The target was a TfoX C-terminal domain-containing protein from Alphaproteobacteria.

Target sequence: MKMTRKISQMRNLGPAMERMLAEIDIRNEDDLREKGAIDAWHQLRFVFGKRISLVALYAMHASLEDRLWQDVSKQEKARLKRAATESKTSRNNAKAAPATQHGQD

Starting nanobody, numbered sequentially rather than by an antibody scheme: EVQLVESGGGLVQAGGSLRLSCAASGFSVRIFQMGWYRQAPGKQRVVVASIKFYGSTTYPDSVKGRFTISRDNAKNTVYLQMNSLKPEDTAVYYCAKIKHASDDSVSHWGQGTQVTVSS

This is the structural model for those sequences.
């Protein structure tokens, strides 16, 4: 068992991103992993607007794999951009039942 | 210093309606997933309504069509409109700030408001 890292201790992420993620209750690596990079990016965009670029999406995605965001392939970036720019309704269809969840789709 | 204060509970006859309010402080209801839960005596708390920060809502089948969650961001307040109430809706109702949408864990609870539906 390992201790979860603070956001600012994760690759690609620093104190500014840590402060912004804390505003949406993402305070450590486990929180970010559970939320996922795409959903976190959407919430950050909702709160902070256009200051949150697609680079932040790539950075959070890569950080969960302990990779530099510059090493995210063109195909991965295209997939992430497509997922992030598609309708929010597909992400919001996660579950309806009270206790039994199948997780994010 | 997150606080959630519920109000609007009471005694109502079956078929009646109630509107619950949850006044929030210490955070903005606009940017977090919020929920209403209920707990009948001897039972676990269960979700009866949820609203995501984008505004989409979900309900379990037991209350769908009868209960409506909404919010007023200017007043920092979340509501639960309950219509066509049944005796089985009798419970303590809790407002909740939800930490993670994907696992629905609650970071903060209100103190609850009693709803009693008589036949």
């Amino acid at each position: 068992m390992k201790m979860t890292r603070k956001i600012s201790q994760m690759r690609n992420l620093g104190p500014a991103m840590e402060r912004m993620l804390a505003e949406i209750d993402i305070r450590n690596e486990d929180d970010l992993r559970e939320k996922g990079a795409i959903d976190a990016w959407h919430q950050l965009r909702f709160v902070f607007g256009k200051r949150i670029s697609l680079v932040a999406l790539y950075a959070m995605h890569a950080s969960l794999e302990d990779r530099l965001w510059q090493d995210v392939s063109k195909q991965e970036k295209a997939r992430l951009k497509r997922a992030a720019t598609e309708s929010k309704t597909s992400r919001n269809n996660a579950k309806a039942a009270p206790a039994t969840q199948h997780g994010q789709d | 210093e997150v606080q959630l204060v519920e109000s609007g509970g009471g005694l109502v006859q079956a078929g009646g309606s109630l509107r619950l309010s949850c006044a929030a402080s210490g955070f903005s209801v606009r940017i977090f997933q919020m929920g209403w839960y209920r707990q009948a005596p001897g039972k676990q708390r269960v979700v009866v309504a949820s609203i995501k920060f984008y505004g989409s809502t979900t309900y379990p089948d037991s209350v769908k069509g009868r209960f409506t969650i909404s919010r007023d961001n200017a007043k920092n307040t979340v509501y639960l409109q309950m219509n066509s109430l049944k005796p089985e809706d009798t419970a303590v109702y809790y407002c909740a700030k939800i930490k993670h949408a994907s696992d629905d864990s609650v970071s903060h609870w209100g103190q609850g408001t009693q709803v009693t539906v008589s036949s």

Nothing was measured at the bench: every structure and effect below was a computer prediction.

Round 1 set Y54→G and S102→Y against the starting design, and the predicted binding advantage stayed with the start. Y54, in the binder's CDR2, had rested against target F46, while S102 in CDR3 had no regular partner. The variant could not be placed reliably on the target. Glycine removes the ring and loosens the backbone, either of which might have hurt, as might the new bulk at 102.

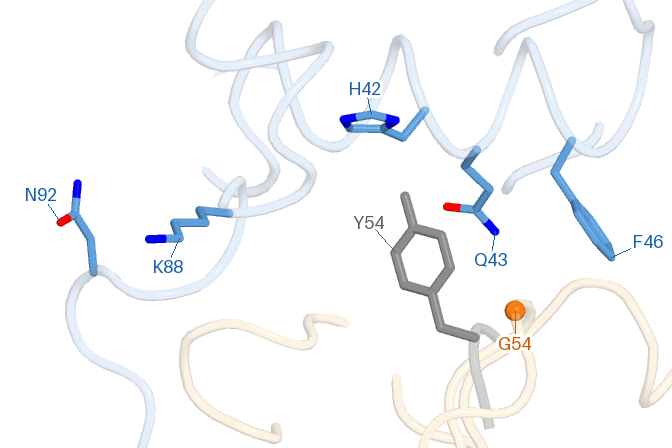
Y54→G near target H42, Q43 and F46, with the old side chain in gray, the new residue in orange and the target in blue. Throughout, dashed lines are the polar contacts of just the one model drawn; the text goes by what most predictions agree on, which may be fewer bonds.

In round 2, incorporating Y54→F and S56→D was predicted to reduce affinity. Phenylalanine preserved the ring that had met target F46, and S56, also in CDR2, had no lasting contact to lose, yet no convincing binding position emerged. The missing hydroxyl or an extra negative charge near a partly acidic site could have been responsible.

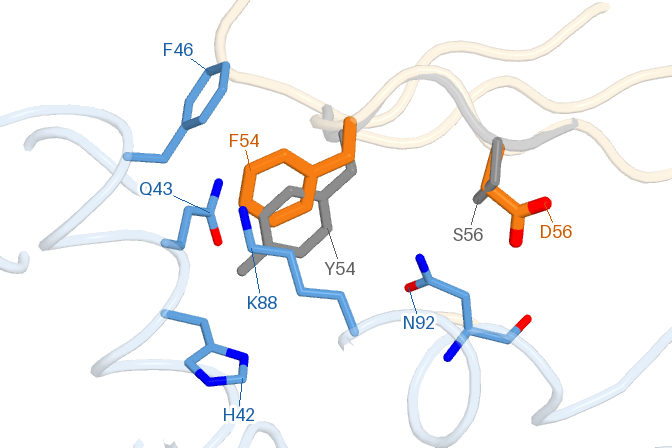
Y54→F and S56→D, overlaid on the earlier pose, near target F46, K88 and N92.

Round 3 brought H100→Y and S105→H, both in CDR3. They helped predicted binding, and this variant became the incumbent. H100 had leaned only on target E34. Y100 lay against target D31, E34 and K35 and hydrogen-bonded to D31, while H105 found no consistent partner. The binder shifted, taking its Y54 off target F46. Tyrosine looked the likelier contributor, since its ring can cover the carbon stems of charged residues while its hydroxyl donates to a carboxylate.

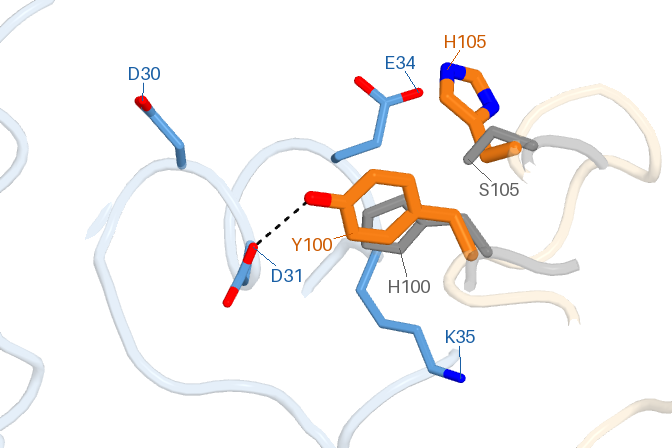
H100→Y and S105→H by target D31, E34 and K35, with the old binder overlaid on the new pose.

Round 4 compared A101→T and D103→V with the incumbent: a large advantage to the variant in modelled binding, so both were kept. Binder A101 had made no regular contact, whereas T101 hydrogen-bonded to target D39. Neither D103 nor V103 steadily touched the target. As the binder resettled, Y100 reached target I26 and H105 met target E34. A second hydroxyl paired with an acid plausibly helped, though valine may also have reshaped CDR3.

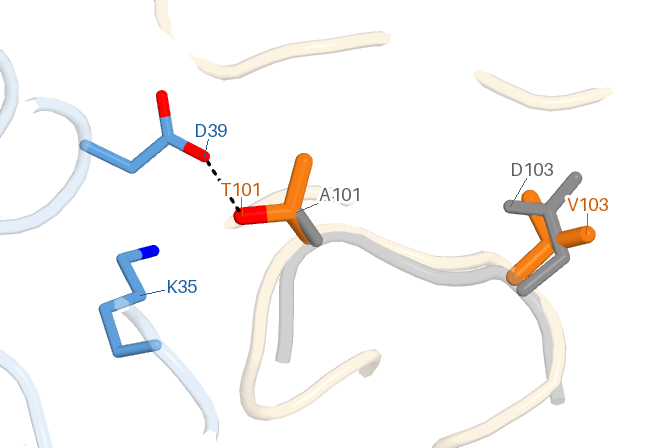
A101→T and D103→V with target K35 and D39.

Incorporating K97→H and Y100→H in round 5 sharply reduced predicted affinity. K97 in CDR3 had formed a salt bridge with target D25, which the shorter, mostly neutral histidine only grazed. H100 still covered target D31, E34 and K35 but lost I26 and the hydrogen bond to D31. The binder also moved, breaking its T101 bond to target D39. Weaker pairing with these aspartates was the likely cost.

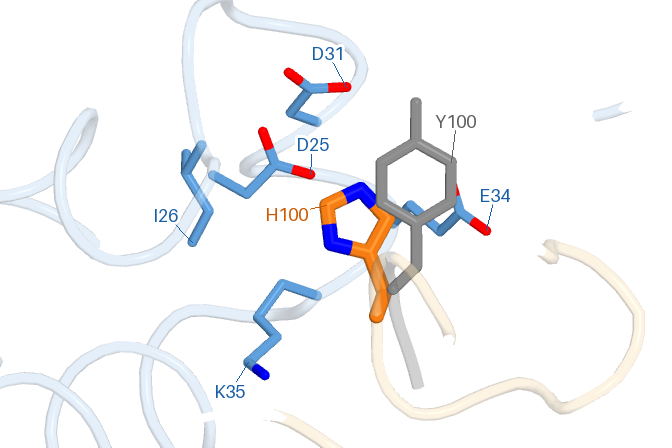
Y100→H by target I26, D31, E34 and K35, with the old binder overlaid on the new pose.

Consider T101→E and H105→S, from round 6. They hurt modelled binding. E101 traded the hydrogen bond to target D39 for a salt bridge with target K35, but still sat against the like-charged D39. Serine gave up the packing and hydrogen bond H105 had made with target E34, and in the shifted complex binder K99 lost its salt bridge to target D31. The new charge pair apparently could not repay those losses.

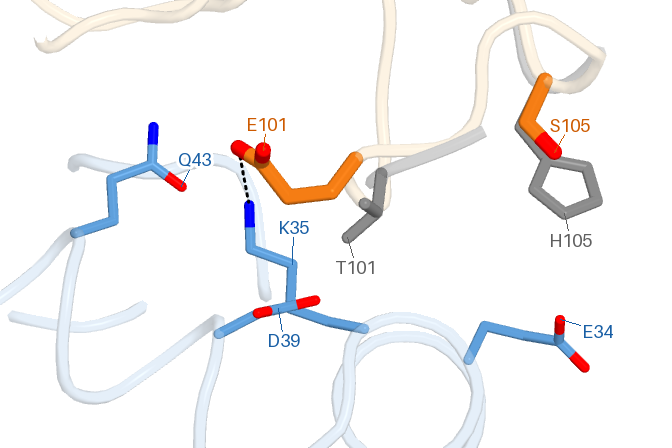
T101→E and H105→S with target E34, K35 and D39.

Round 7 was F53→V and Y100→G versus the incumbent, and predicted binding strongly favored the incumbent. F53 in CDR2 had nestled against target H42, Q43 and F46, while Y100 had covered the patch around target D31. Without either ring, the binder had no dependable placement, suggesting that at least one served as an anchor.

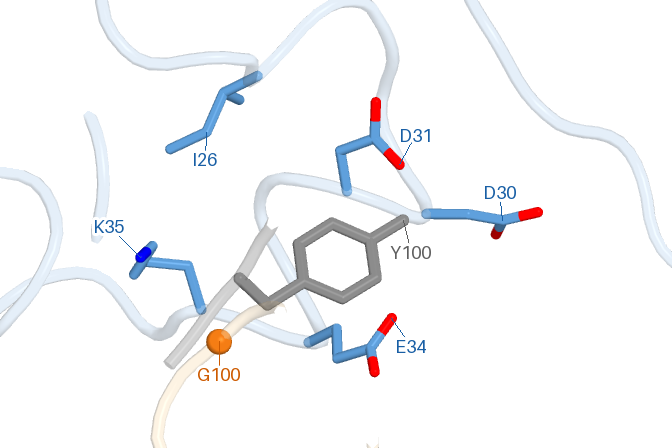
Y100→G near target I26, D31, E34 and K35.

In round 8, introducing R30→E and F53→I cut computed affinity substantially. In CDR1, R30 had only brushed target F46, and E30 made fuller contact with it. I53 held target Q43 and F46 but missed H42, and the repositioned binder lost the hydrogen bond from H105 to target E34. Isoleucine may have lacked the ring's reach, although the charge reversal at 30 could also have mattered.

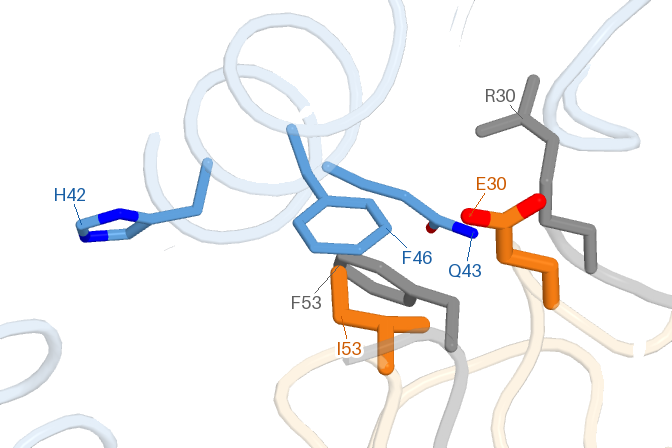
F53→I and R30→E with target H42, Q43 and F46.

Round 9 turned to I31→Q and T101→L, which badly hurt predicted binding. I31 in CDR1 had tucked against target F46 and V47, with a backbone hydrogen bond to Q43, and T101 had bonded to target D39. The variant's position was too uncertain to read contacts from. Chemically, both substitutions looked mismatched, putting a polar amide at a greasy patch and a hydrocarbon beside a carboxylate.

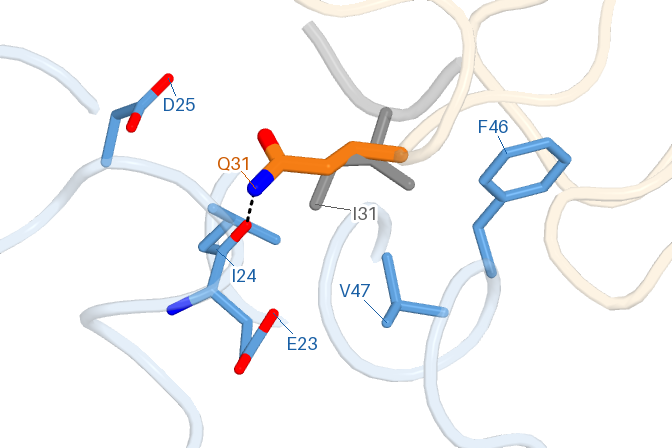
I31→Q near target I24, F46 and V47.

Round 10 weighed Y54→F and K99→E against the incumbent, which kept a wide lead in expected binding. By then binder Y54 was touching and hydrogen-bonding to target R91, while K99 lay against target D25 and paired with D31. No trustworthy complex was obtained. Glutamate between those aspartates would probably be repelled, but Y54→F had also been in a losing pair in round 2 and could have shared the blame.

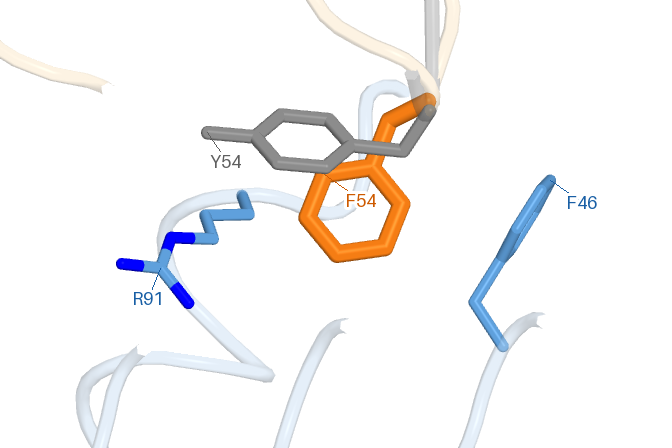
Y54→F, overlaid on the earlier pose, near target F46 and R91.

Incorporating Y100→L and T101→S in round 11 lowered predicted affinity. With the binder displaced, L100 retained target E34 and K35 but lost I26 and D31. S101 merely skimmed target K35 and D39, without threonine's hydrogen bond. A hydroxyl alone was not enough here, perhaps because threonine's methyl group or the neighboring tyrosine had helped to aim it.

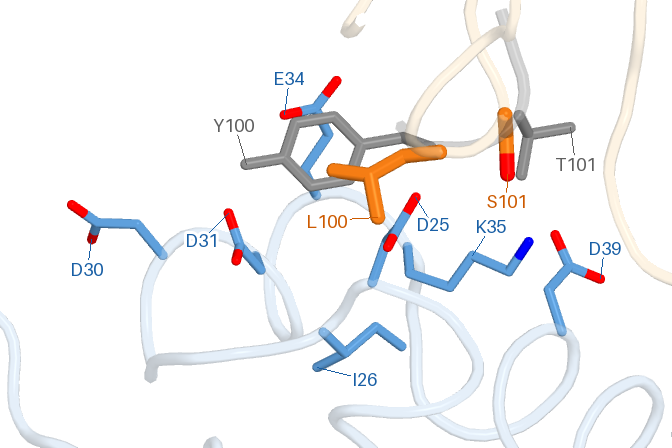
Y100→L and T101→S with target I26, D31, E34, K35 and D39.

Take F53→Y and T101→P, from round 12. They weakened modelled binding. Y53 kept target Q43 and F46 and gained a hydrogen bond to R91, but left H42. Proline, which has no hydrogen bond donor, lost hold of target D39. The accompanying shift pulled binder Y100 off target I26 and K35 and broke the H105 bond to target E34, so a disturbed CDR3 may have outweighed the new bond.

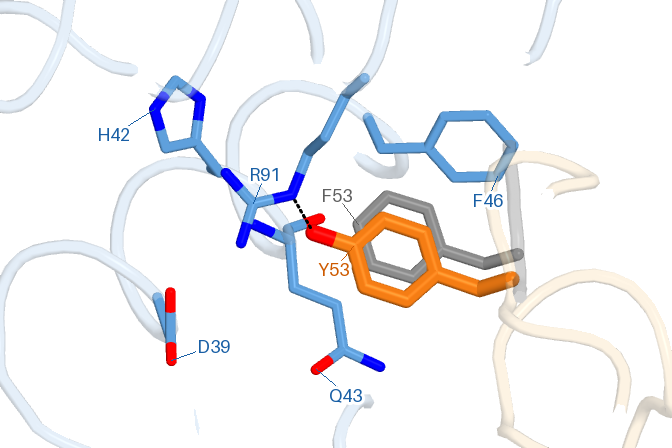
F53→Y with target H42, Q43, F46 and R91.

Round 13 put F53→I and G55→H up against the incumbent: advantage to the incumbent in predicted binding. Isoleucine again touched target Q43 and F46 without H42, and binder position 55 had no regular partner before or after. The binder moved so that Y54 regained target F46, while H105 lost its hydrogen bond to target E34. The resemblance to round 8 suggested that isoleucine fitted less well than phenylalanine.

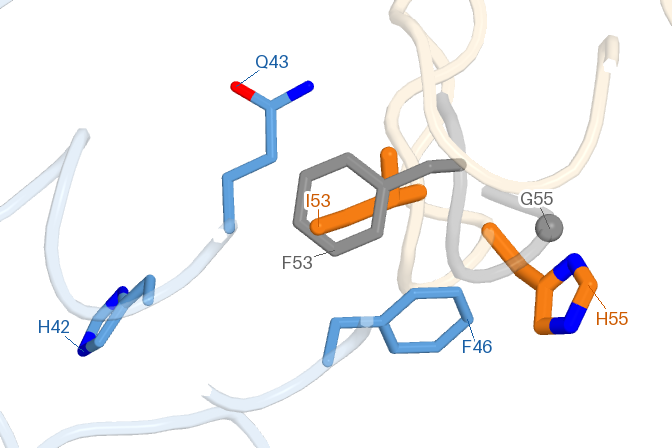
F53→I and G55→H with target H42, Q43 and F46.

In round 14, adding F53→W and T101→Q greatly reduced expected affinity. Tryptophan reached target H42, Q43 and F46, just as phenylalanine had, but Q101 lost the hydrogen bond to target D39 and scarcely met it or K35. Binder Y100 also slipped off target K35, and H105 off target E34. Either larger side chain might have pushed CDR3 out of position.

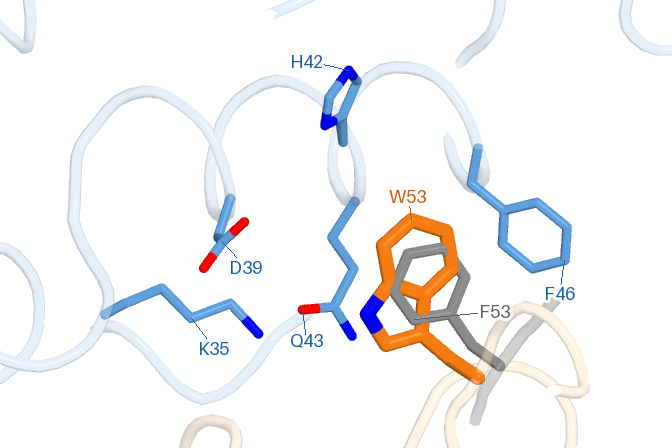
F53→W with target H42, Q43 and F46.

Next came T101→F and H105→S in round 15, which hurt computed binding severely. F101 pressed against target D39 without replacing the hydrogen bond, and S105 again let go of target E34. The altered fit separated binder Y54 from target R91 and Y100 from target I26. Covering a carboxylate with a nonpolar ring is generally costly, which may explain a steeper drop than in round 6, where H105→S was paired with glutamate.

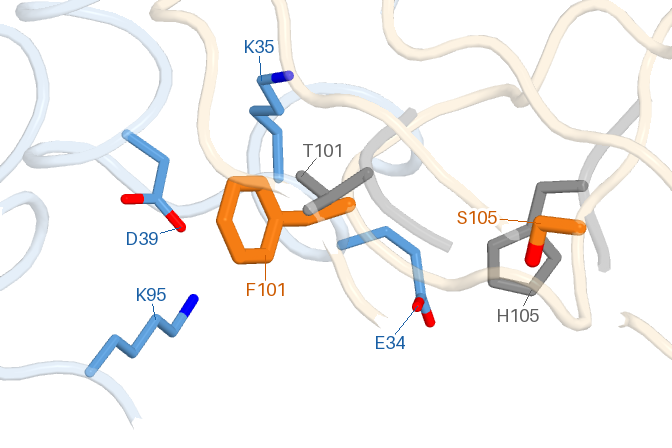
T101→F and H105→S with target E34, K35 and D39.

Round 16 matched I31→M and F32→L against the incumbent, which came out far ahead in predicted binding. These CDR1 neighbors had covered separate spots, I31 on target F46 and V47 and F32 on target I24 and D25. Both replacements were hydrophobic, yet the variant found no well-defined placement, hinting that shape mattered as well as greasiness.

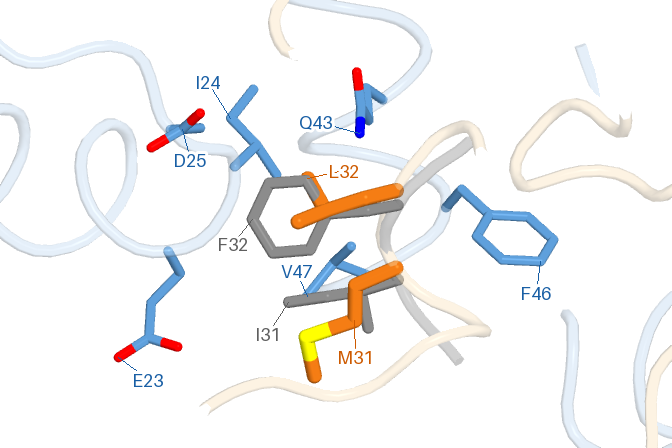
I31→M and F32→L near target I24, D25, F46 and V47.

Incorporating Q33→D and T58→N in round 17 boosted predicted affinity, and both were carried forward. Neither position 33 in CDR1 nor 58 in CDR2 held a persistent contact with the target, before or after. The binder did adjust its position, but direct contacts did not explain the gain.

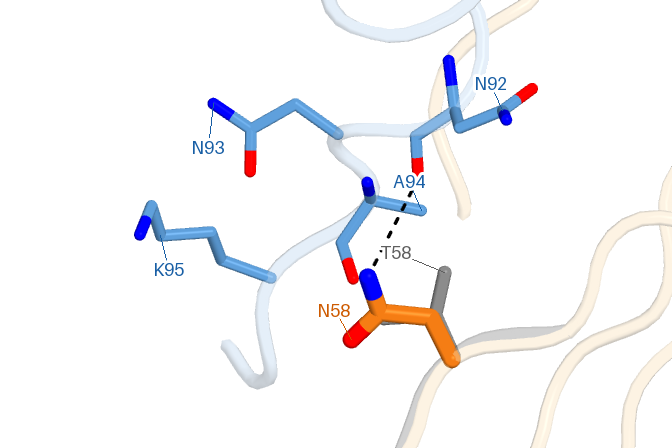
T58→N near target N92, N93, A94 and K95, with the old binder overlaid on the new pose.

Round 18 featured Y100→M and T101→Q, which left modelled binding far below the new incumbent's. M100 stayed against target D31, E34 and K35 but lost I26, the hydrogen bond to D31 and a backbone hydrogen bond to K35. Q101 touched target K35 and D39, now bonding to the D39 backbone. Binder I31 also lost target F46, and H105 lost target E34. Flexible side chains seemed poor stand-ins for the more constrained hydroxyl-bearing pair.

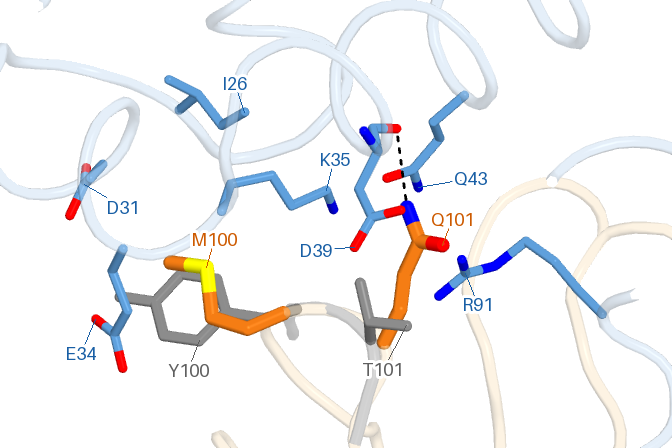
Y100→M and T101→Q with target I26, D31, E34, K35 and D39.

Round 19 was I31→V and K99→I versus the incumbent: a large predicted binding advantage to the incumbent. The smaller valine kept target V47 and the backbone bond to Q43 but fell short of F46. I99 lost the salt bridge to target D31 and found no other partner. The binder shifted, and its Y54, T101 and H105 lost their respective interactions with target R91, D39 and E34. Either substitution could have started that unravelling.

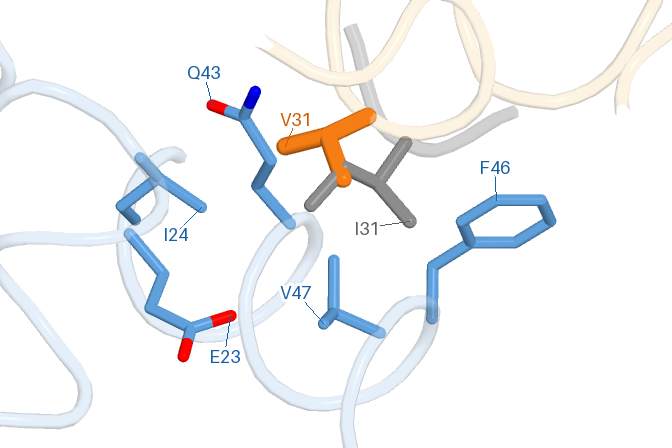
I31→V with target Q43, F46 and V47.

The best design overall was the round 17 variant, predicted to bind far better than the start, with a confidently modelled interface. It carried Q33→D, T58→N, H100→Y, A101→T, D103→V and S105→H.

Final sequence: EVQLVESGGGLVQAGGSLRLSCAASGFSVRIFDMGWYRQAPGKQRVVVASIKFYGSTNYPDSVKGRFTISRDNAKNTVYLQMNSLKPEDTAVYYCAKIKYTSVDHVSHWGQGTQVTVSS

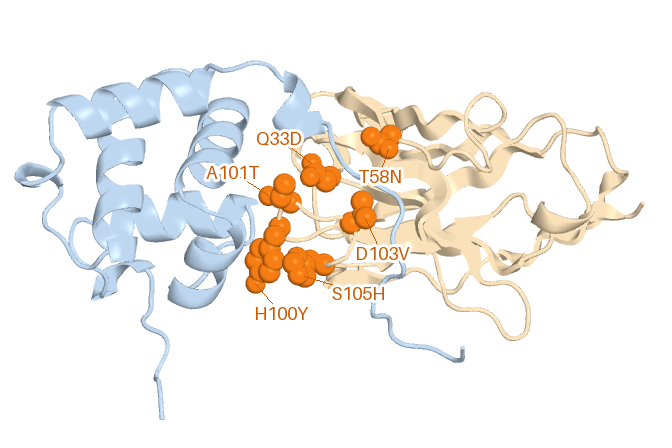
The whole final complex, with the target in pale blue, the binder in pale orange and side chains that differ from the start as orange spheres.

Because substitutions always came in pairs, preferences at single positions remained inferences. Along the target's acidic stretch, the predictions favored positive charges and hydrogen bond donors in CDR3: K97 for target D25, K99 for target D31, a tyrosine at 100 spanning target I26, D31, E34 and K35, and a compact threonine at 101 for target D39, with H105 resting on target E34.

Elsewhere they favored closely fitted hydrophobic and aromatic side chains: I31 on target F46 and V47, F32 on target I24 and D25, F53 on target H42, Q43 and F46, and Y54 beside target R91. Framework Y37 and W109 touched target A99 and Q101 respectively, but were never varied. The predictions argued against removing or reversing the lysine charges, giving up the tyrosine at 100, replacing the threonine at 101, or assuming that a similar side chain would do at binder positions 31, 32 or 53.